# Designing a minibinder against a type 1 glutamine amidotransferase

Much of this site is loop, with acidic and basic side chains scattered among histidines, prolines and aromatics. The chemical problem is to find enough surface to pack against without burying unpaired polar groups or crowding like charges.

The target was a type 1 glutamine amidotransferase from Acetobacteraceae, and the binder was a helical protein of 89 residues. All structures and binding outcomes here came from computational prediction, not from measurement.

Target sequence: MIAGRRVLIVRNSETAPEGAFGDWLAEGGARIEVTRGEDLPAREDAARAADLVVLLGSPHGVYDTHIPWVAAQRGIVARLAEAGRPIIGICFGAQMLAAATGGHAEPIGEGRAFLGVFANEEAADERFRGPFVRWHGDHFAVPPGAEVIARDGGTVQAFRQANRIGVQFHPEATAEIVKGWVARFADRVDGPAVLAAAERIAPPHALYEELVRSALAPR

Starting binder: MSRAEEILRRFMERYRRRQIRYLFYLAFMALSDDPDEREEARRDLEAFRDAFVEIGVEDLGMTPEEARELFDRYLEENEDLRILAEVLR

Folding the sequences together gives this model.
């Protein structure tokens, strides 16, 4: 399904690269171009021409509009969605997708965050159950009419609307990526335990297939 | 509350709704072995300072130069953030 497709990956932070999902897309024959979030405003035409846009994570919140590219990305994503372009959002990217298309994203509150490995208790589709790496202090409300695919503790973990799909968790994160996050948040997590748990998660190829199918062949 | 702390409070209310520990995160990033992460930290810190200065000017009647110097001094006076003052040089 992905072979020969033009995929624009929007890397919103060097700390959150495309990881195992990017590797899987490349192995599947996707024609991948990676752009940084700060470069996306100059690349909107390329994003519109892509067969698929992938929005990756960021240490920022969607509300960090003091950063020009964060402010600009919401409008760009809204225009891509209105133009019917397929979009996959991961973590910050899912929050941005939701906010740009009628939902919203905000801090969970009171300094709370999910940092580690978790399962989604409410997912009819077992491909969305996990376990998955989660690394976020924000959450989001889905756009009106969107399908909620997975929840954990009542909070949305995956949603789909038309040819757009967002996941709050990190299916792309390799153990090496998680090691970097652990180092940056060493005062907030049991690093060895988190790393051991993350190392046991194989790249979830069945989930990757469903993310791509939801975007490129929506039902 | 110091003038810098008041500006930071307004910054958090206006733009960044998460904990003020964001500057400490940037300080950690400024020490990364990865030059691309260090450059990302520099760009994010500059955006942060620009917003800090804007609030100082708009809300507290400061000149841009006064607000910038206040920010730089705030970084210098906090041992954990001092590396960020070097990043801005």

Every mutation was in the binder, and each variant was built on and compared with the incumbent, the best design up to that point.

## 1. Y15E and R18L

Y15, in helix 1, rested against target H66. Loop residue R18 hydrogen-bonded to target Y63 and the P59 backbone, packed against P107 and formed a salt bridge with D138. In terms of predicted binding, the pair was a large step backward, with no reliable pose. Leucine cannot make those polar contacts and glutamate lacks a ring to lay against H66, so either could have been responsible.

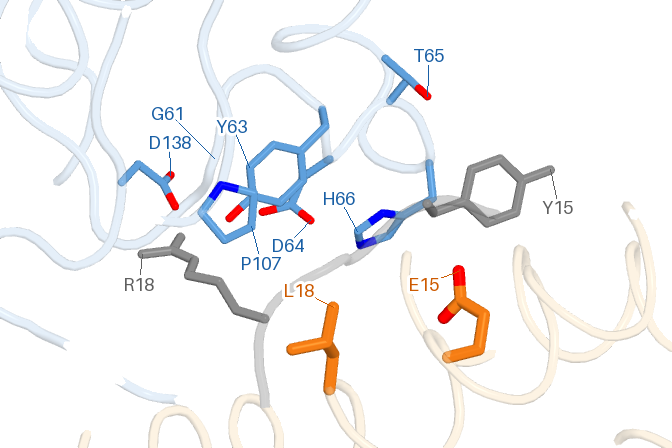
Y15E and R18L overlaid on the earlier pose near target Y63, H66 and D138, with old side chains gray, new ones orange and target residues blue. Throughout, dashed lines are the polar contacts of just the one model drawn; the description keeps to bonds found in a majority of the models.

## 2. R18G and R43E

This variant removed the R18 side chain and reversed the charge of R43 in helix 3, which paired with target E38 while lying near target R36. The computed verdict was strongly detrimental, and the binder could not be placed with confidence. Lost salt bridges were a plausible cause, although the two effects could not be separated.

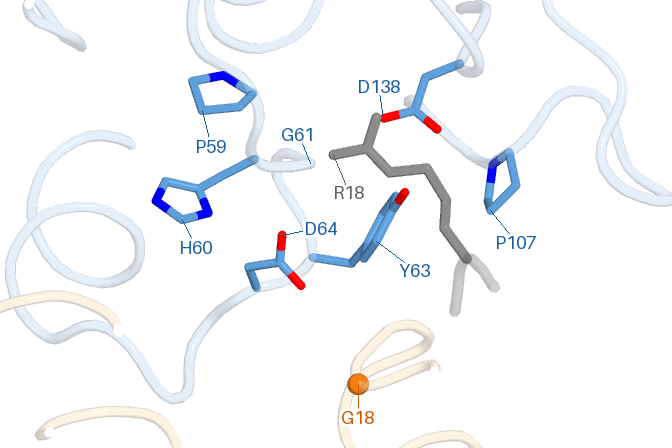
R18G overlaid on the earlier pose near target P59, Y63 and D138.

## 3. S2A, Q19I and R43E

S2 and Q19 had no stable target contacts, whereas R43 bridged to target E38. The variant was predicted to lose much of its affinity, and no dependable complex emerged. Setting one carboxylate against another made R43E the leading suspect, though the other mutations could have acted through the fold.

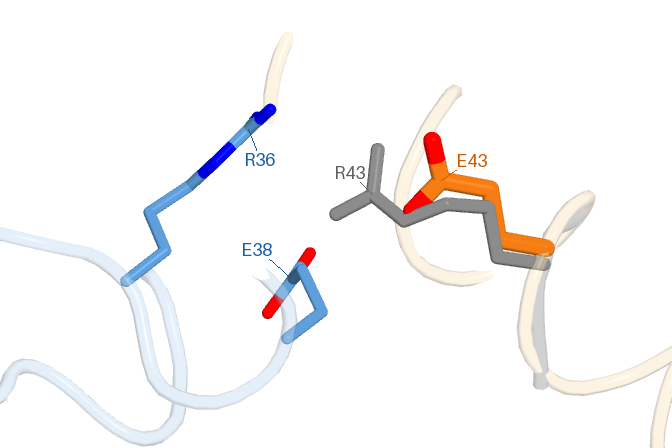
R43E overlaid on the earlier pose beside target R36 and E38.

## 4. Y22K and A51E

Y22, in helix 2, packed against and hydrogen-bonded to target H60, and A51, in helix 3, touched target H66. After these mutations, the model showed a large loss in affinity and no trustworthy pose. Both put a charge where a neutral residue had met a histidine, which may have disrupted packing.

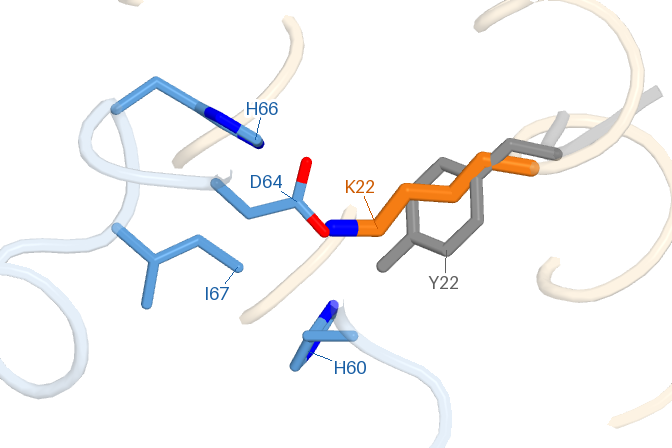
Y22K overlaid on the earlier pose near target H60 and I67.

## 5. R16Y, Q19S and A47Y

Loop residue R16 formed a salt bridge with target D64, Q19 had no steady partner, and A47 in helix 3 touched target I67. The combination was worth a look because it improved predicted binding, and it became the incumbent.

Y16 packed against target Y63, Y47 covered target I67 and P68, and S19 stayed out of contact. Added ring packing probably outweighed the lost salt bridge, though no single mutation could be credited. Binder R18 also left target P107, and binder Y22 lost its hydrogen bond to target H60.

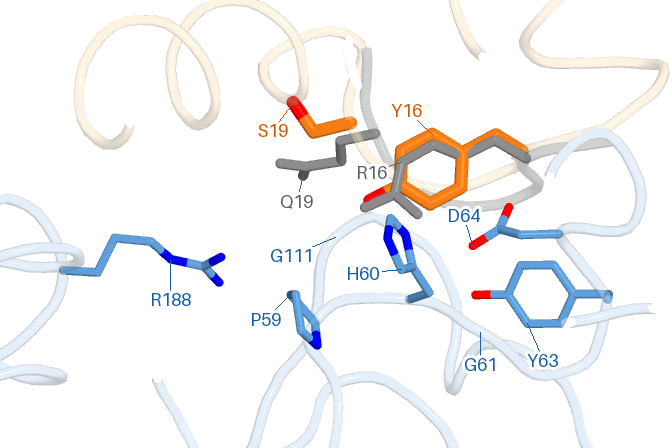
R16Y and Q19S near target Y63 and D64.

## 6. M29Q, E40Y and F48Y

M29 lay against target T15 and R184, E40 in helix 3 hydrogen-bonded to target S13 and the E14 backbone, and F48 made no lasting target contact. These mutations made the binder a far worse predicted partner, with no credible pose. A bulky tyrosine may have fitted poorly where glutamate met the target loop, but the other changes were not excluded.

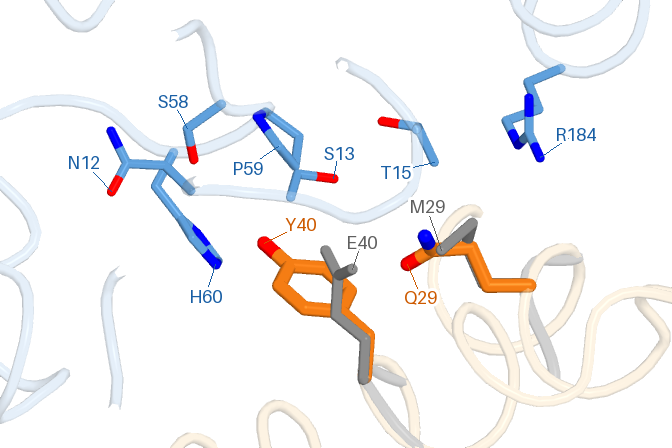
E40Y and M29Q overlaid on the earlier pose near target S13, T15 and R184.

## 7. F24L and Y25D

Both positions were in helix 2, where F24 had no steady target contact and Y25 touched target P59. For predicted binding, this was an improvement, and both mutations were kept.

Neither new residue held a stable target contact. Elsewhere, binder Y47 gained a hydrogen bond to target E38, while binder M29 stopped packing against target T15. The binder may have settled differently, but the contacts did not clearly explain the gain.

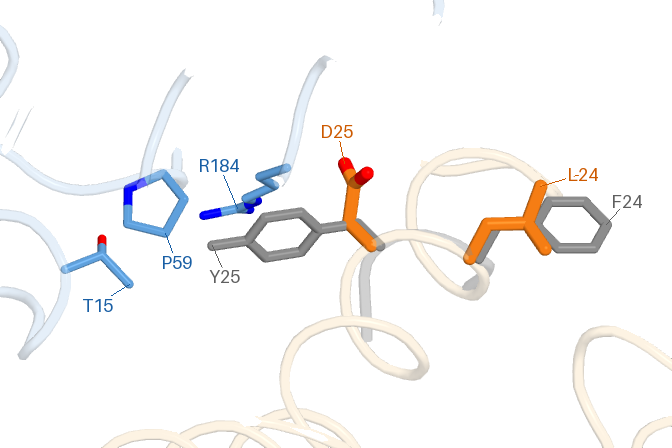
Y25D and F24L near target P59 and R184.

## 8. F11L, R21K and E40D

F11 in helix 1 packed against target H66, R21 paired with target D187, and E40 held the target's S13–E14 loop. The computed verdict was heavily unfavorable, and the pose was unreliable. These conservative swaps preserved charge but changed shape: aspartate may have fallen short of the loop, or leucine may have covered H66 less well.

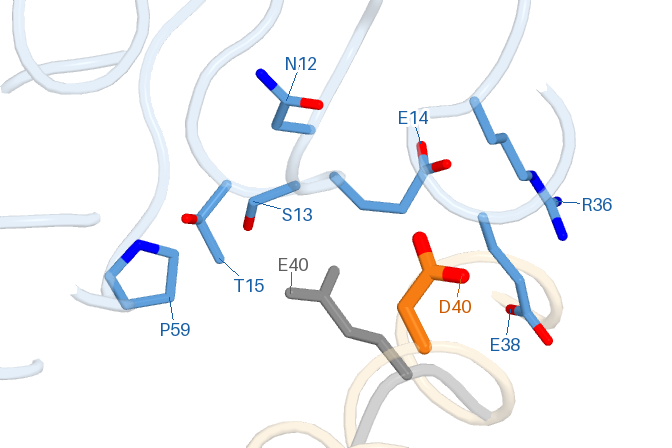
E40D overlaid on the earlier pose near target S13 and E14.

## 9. Y15F, Y16N and E40K

Y15 contacted target T65 and H66, Y16 lay against target Y63 and P107, and E40 retained its loop hydrogen bonds. The variant was expected to lose affinity sharply, and no convincing pose was found. Lysine cannot accept hydrogen bonds as glutamate does, which could have mattered, as could losing the ring of Y16 or the hydroxyl of Y15.

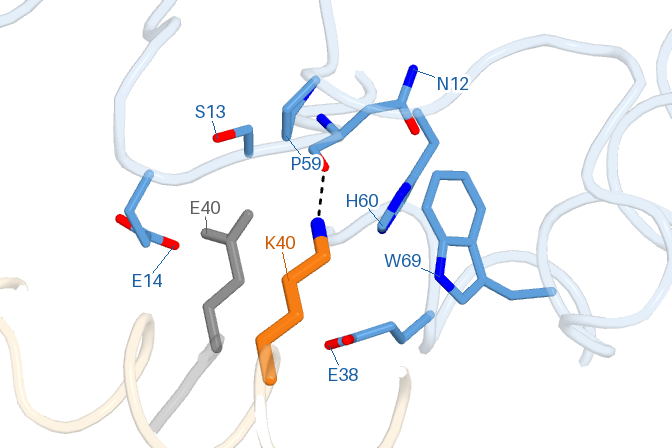
E40K near target S13, E14 and E38.

## 10. E37I

In the incumbent, E37 in helix 3 touched only target T15. After E37I, the binder showed a gain in predicted affinity, and the mutation was carried forward.

I37 packed against both target E14 and T15. As a lone mutation, it earned the credit. Isoleucine probably suited the threonine methyl and the aliphatic part of E14, while also removing a negative charge near that glutamate.

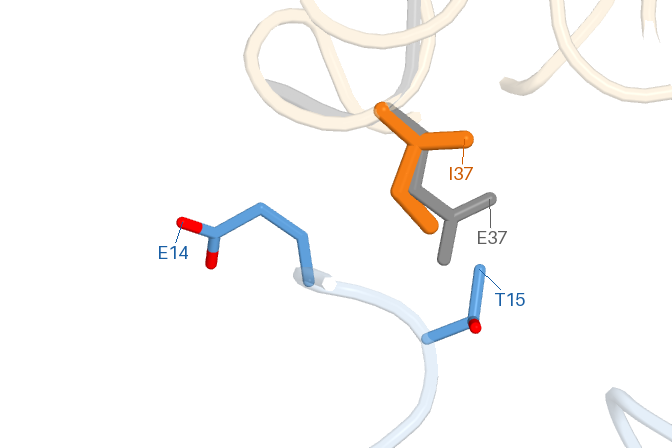
E37I beside target E14 and T15.

## 11. Y22H and D50R

Y22 still packed against target H60, while D50 in helix 3 had no regular partner. What made this pair notable was that it impaired predicted binding, so it was dropped.

H22 only grazed target H60, R50 found no stable contact, and binder Y16 came off target P107. Reduced packing might have contributed, but the loss could not be assigned to either mutation.

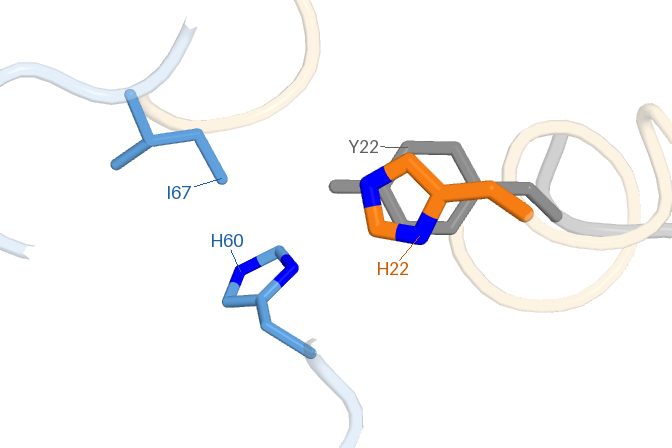
Y22H near target H60 and I67.

## 12. R18P, Y22H and M29N

By this stage R18 had no steady target contact, Y22 lay against target H60, and M29 only brushed target T15 and R184. With these mutations the binder was predicted to bind about as well as the incumbent, which stayed in place.

P18 and H22 made no stable contacts, and N29 skimmed target R184. Binder D25 gained a salt bridge with that arginine, perhaps offsetting the lost H60 contact, while binder E40 approached the like charge of target E14. Y22 was evidently dispensable in this combination.

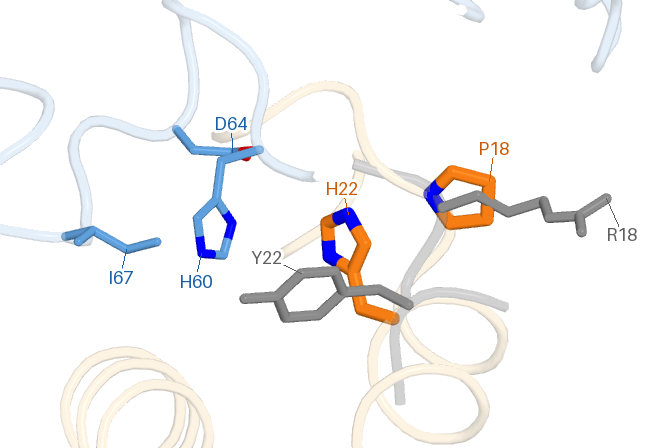
Y22H and R18P near target H60 and D64.

## 13. D50R

D50, which had no steady hold on the target, was changed alone. In terms of predicted binding this was neither a gain nor a loss, and it was not kept. R50 made only glancing contact with target P68. That pointed to Y22H, or the pairing, as the trouble in variant 11.

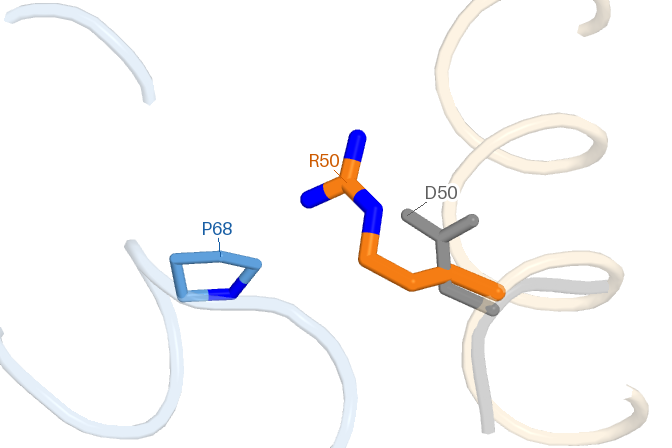
D50R near target P68.

## 14. L70A

L70 sat in helix 4, away from the target. The computed verdict was inconsequential, leaving the incumbent unchanged. A70 was also out of contact, and the modelled fold apparently tolerated the smaller side chain.

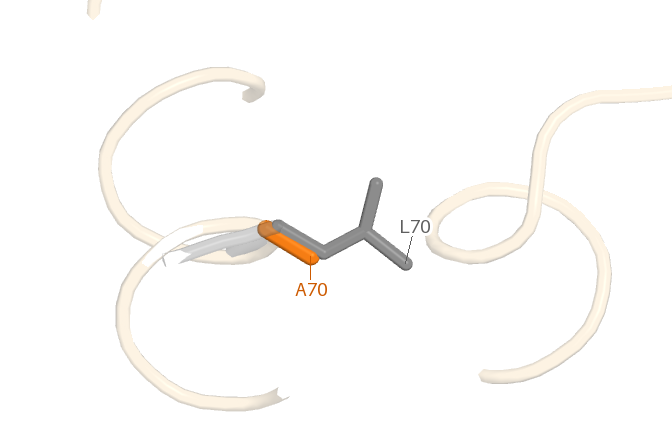
L70A, with no target residue close enough to draw.

## 15. F11L, R43K and Y47R

F11 touched target H66, R43 packed against and paired with target E38, and Y47 covered target I67 and P68. The variant was predicted to lose a great deal of affinity, with no well-defined pose. It removed aromatic packing at both helices and replaced the guanidinium facing E38. F11L had also appeared in variant 8, which raised suspicion without isolating it.

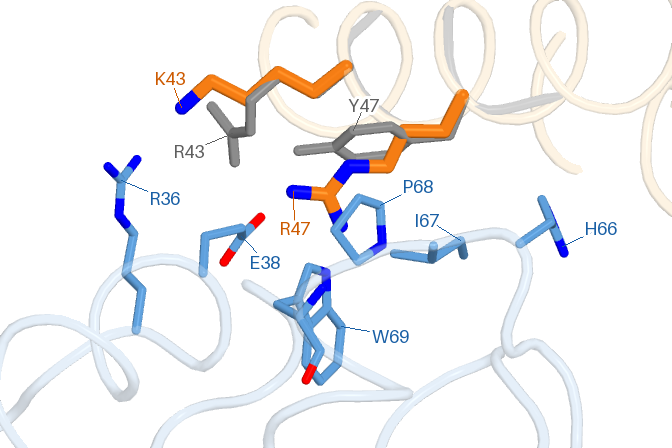
Y47R and R43K overlaid on the earlier pose near target E38, I67 and P68.

## 16. R21E and L70A

R21 formed a salt bridge with target D187 but also sat near target R188, while L70 was outside the interface. After both mutations, predicted affinity was about level with the incumbent's, and neither was adopted. Neither new residue held a target contact. The bridge may have been worth little because it came with repulsion from R188.

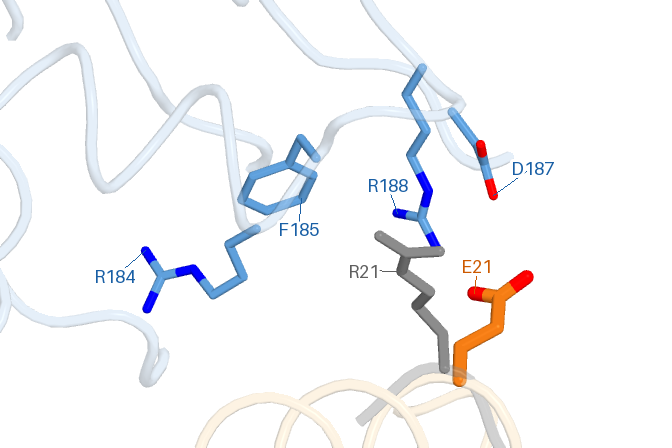
R21E near target D187 and R188.

## 17. R18P and R21E

R18 had no stable partner, and R21 bridged to target D187. These mutations made no real difference to predicted binding, so the incumbent stood. Neither P18 nor E21 engaged the target steadily, while binder D25 again paired with target R184. Both arginines appeared replaceable in this background, possibly with help from that bridge.

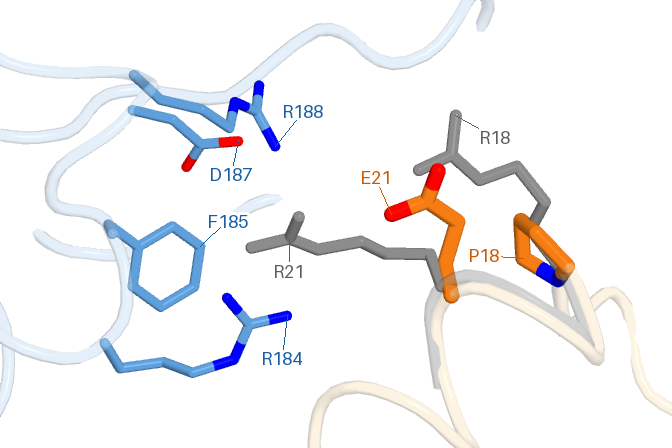
R21E and R18P near target R184, D187 and R188.

## The best design and what the target favors

The best design was variant 10, carrying R16Y, Q19S, F24L, Y25D, E37I and A47Y. It had a confidently modelled interface and was predicted to bind far better than the start.

Final binder: MSRAEEILRRFMERYYRRSIRYLLDLAFMALSDDPDIREEARRDLEYFRDAFVEIGVEDLGMTPEEARELFDRYLEENEDLRILAEVLR

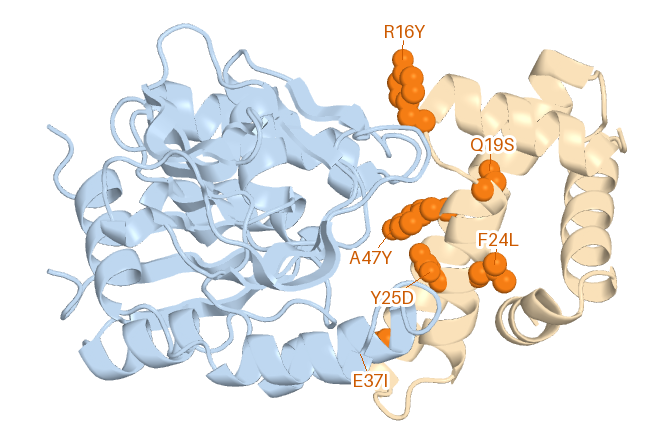
The final complex, with the target pale blue, the binder pale orange and mutated side chains shown as orange spheres.

The predictions favored aromatic coverage of the target's exposed rings and nonpolar side chains: binder F11 and Y15 against target H66, Y16 against Y63 and P107, and Y47 against I67 and P68. Binder Y22 against target H60 and F28 against target A183 and R184 extended that packing. The clearest single preference was isoleucine over glutamate at binder position 37, facing target E14 and T15.

Among polar contacts, the predictions favored keeping binder E40 at the target's S13–E14 loop and R43 opposite target E38. Every variant altering either fared far worse, though always alongside other mutations. Binder R17, paired with target D64, and D44, hydrogen-bonded to target H60, were never varied. Binder positions 18, 21, 50 and 70 were tolerant in the final background.

The changes to avoid, on these predictions, were an acid facing target E38, charges in place of the neutral residues packed against target H66, and supposedly conservative swaps at binder positions 11, 40 and 43.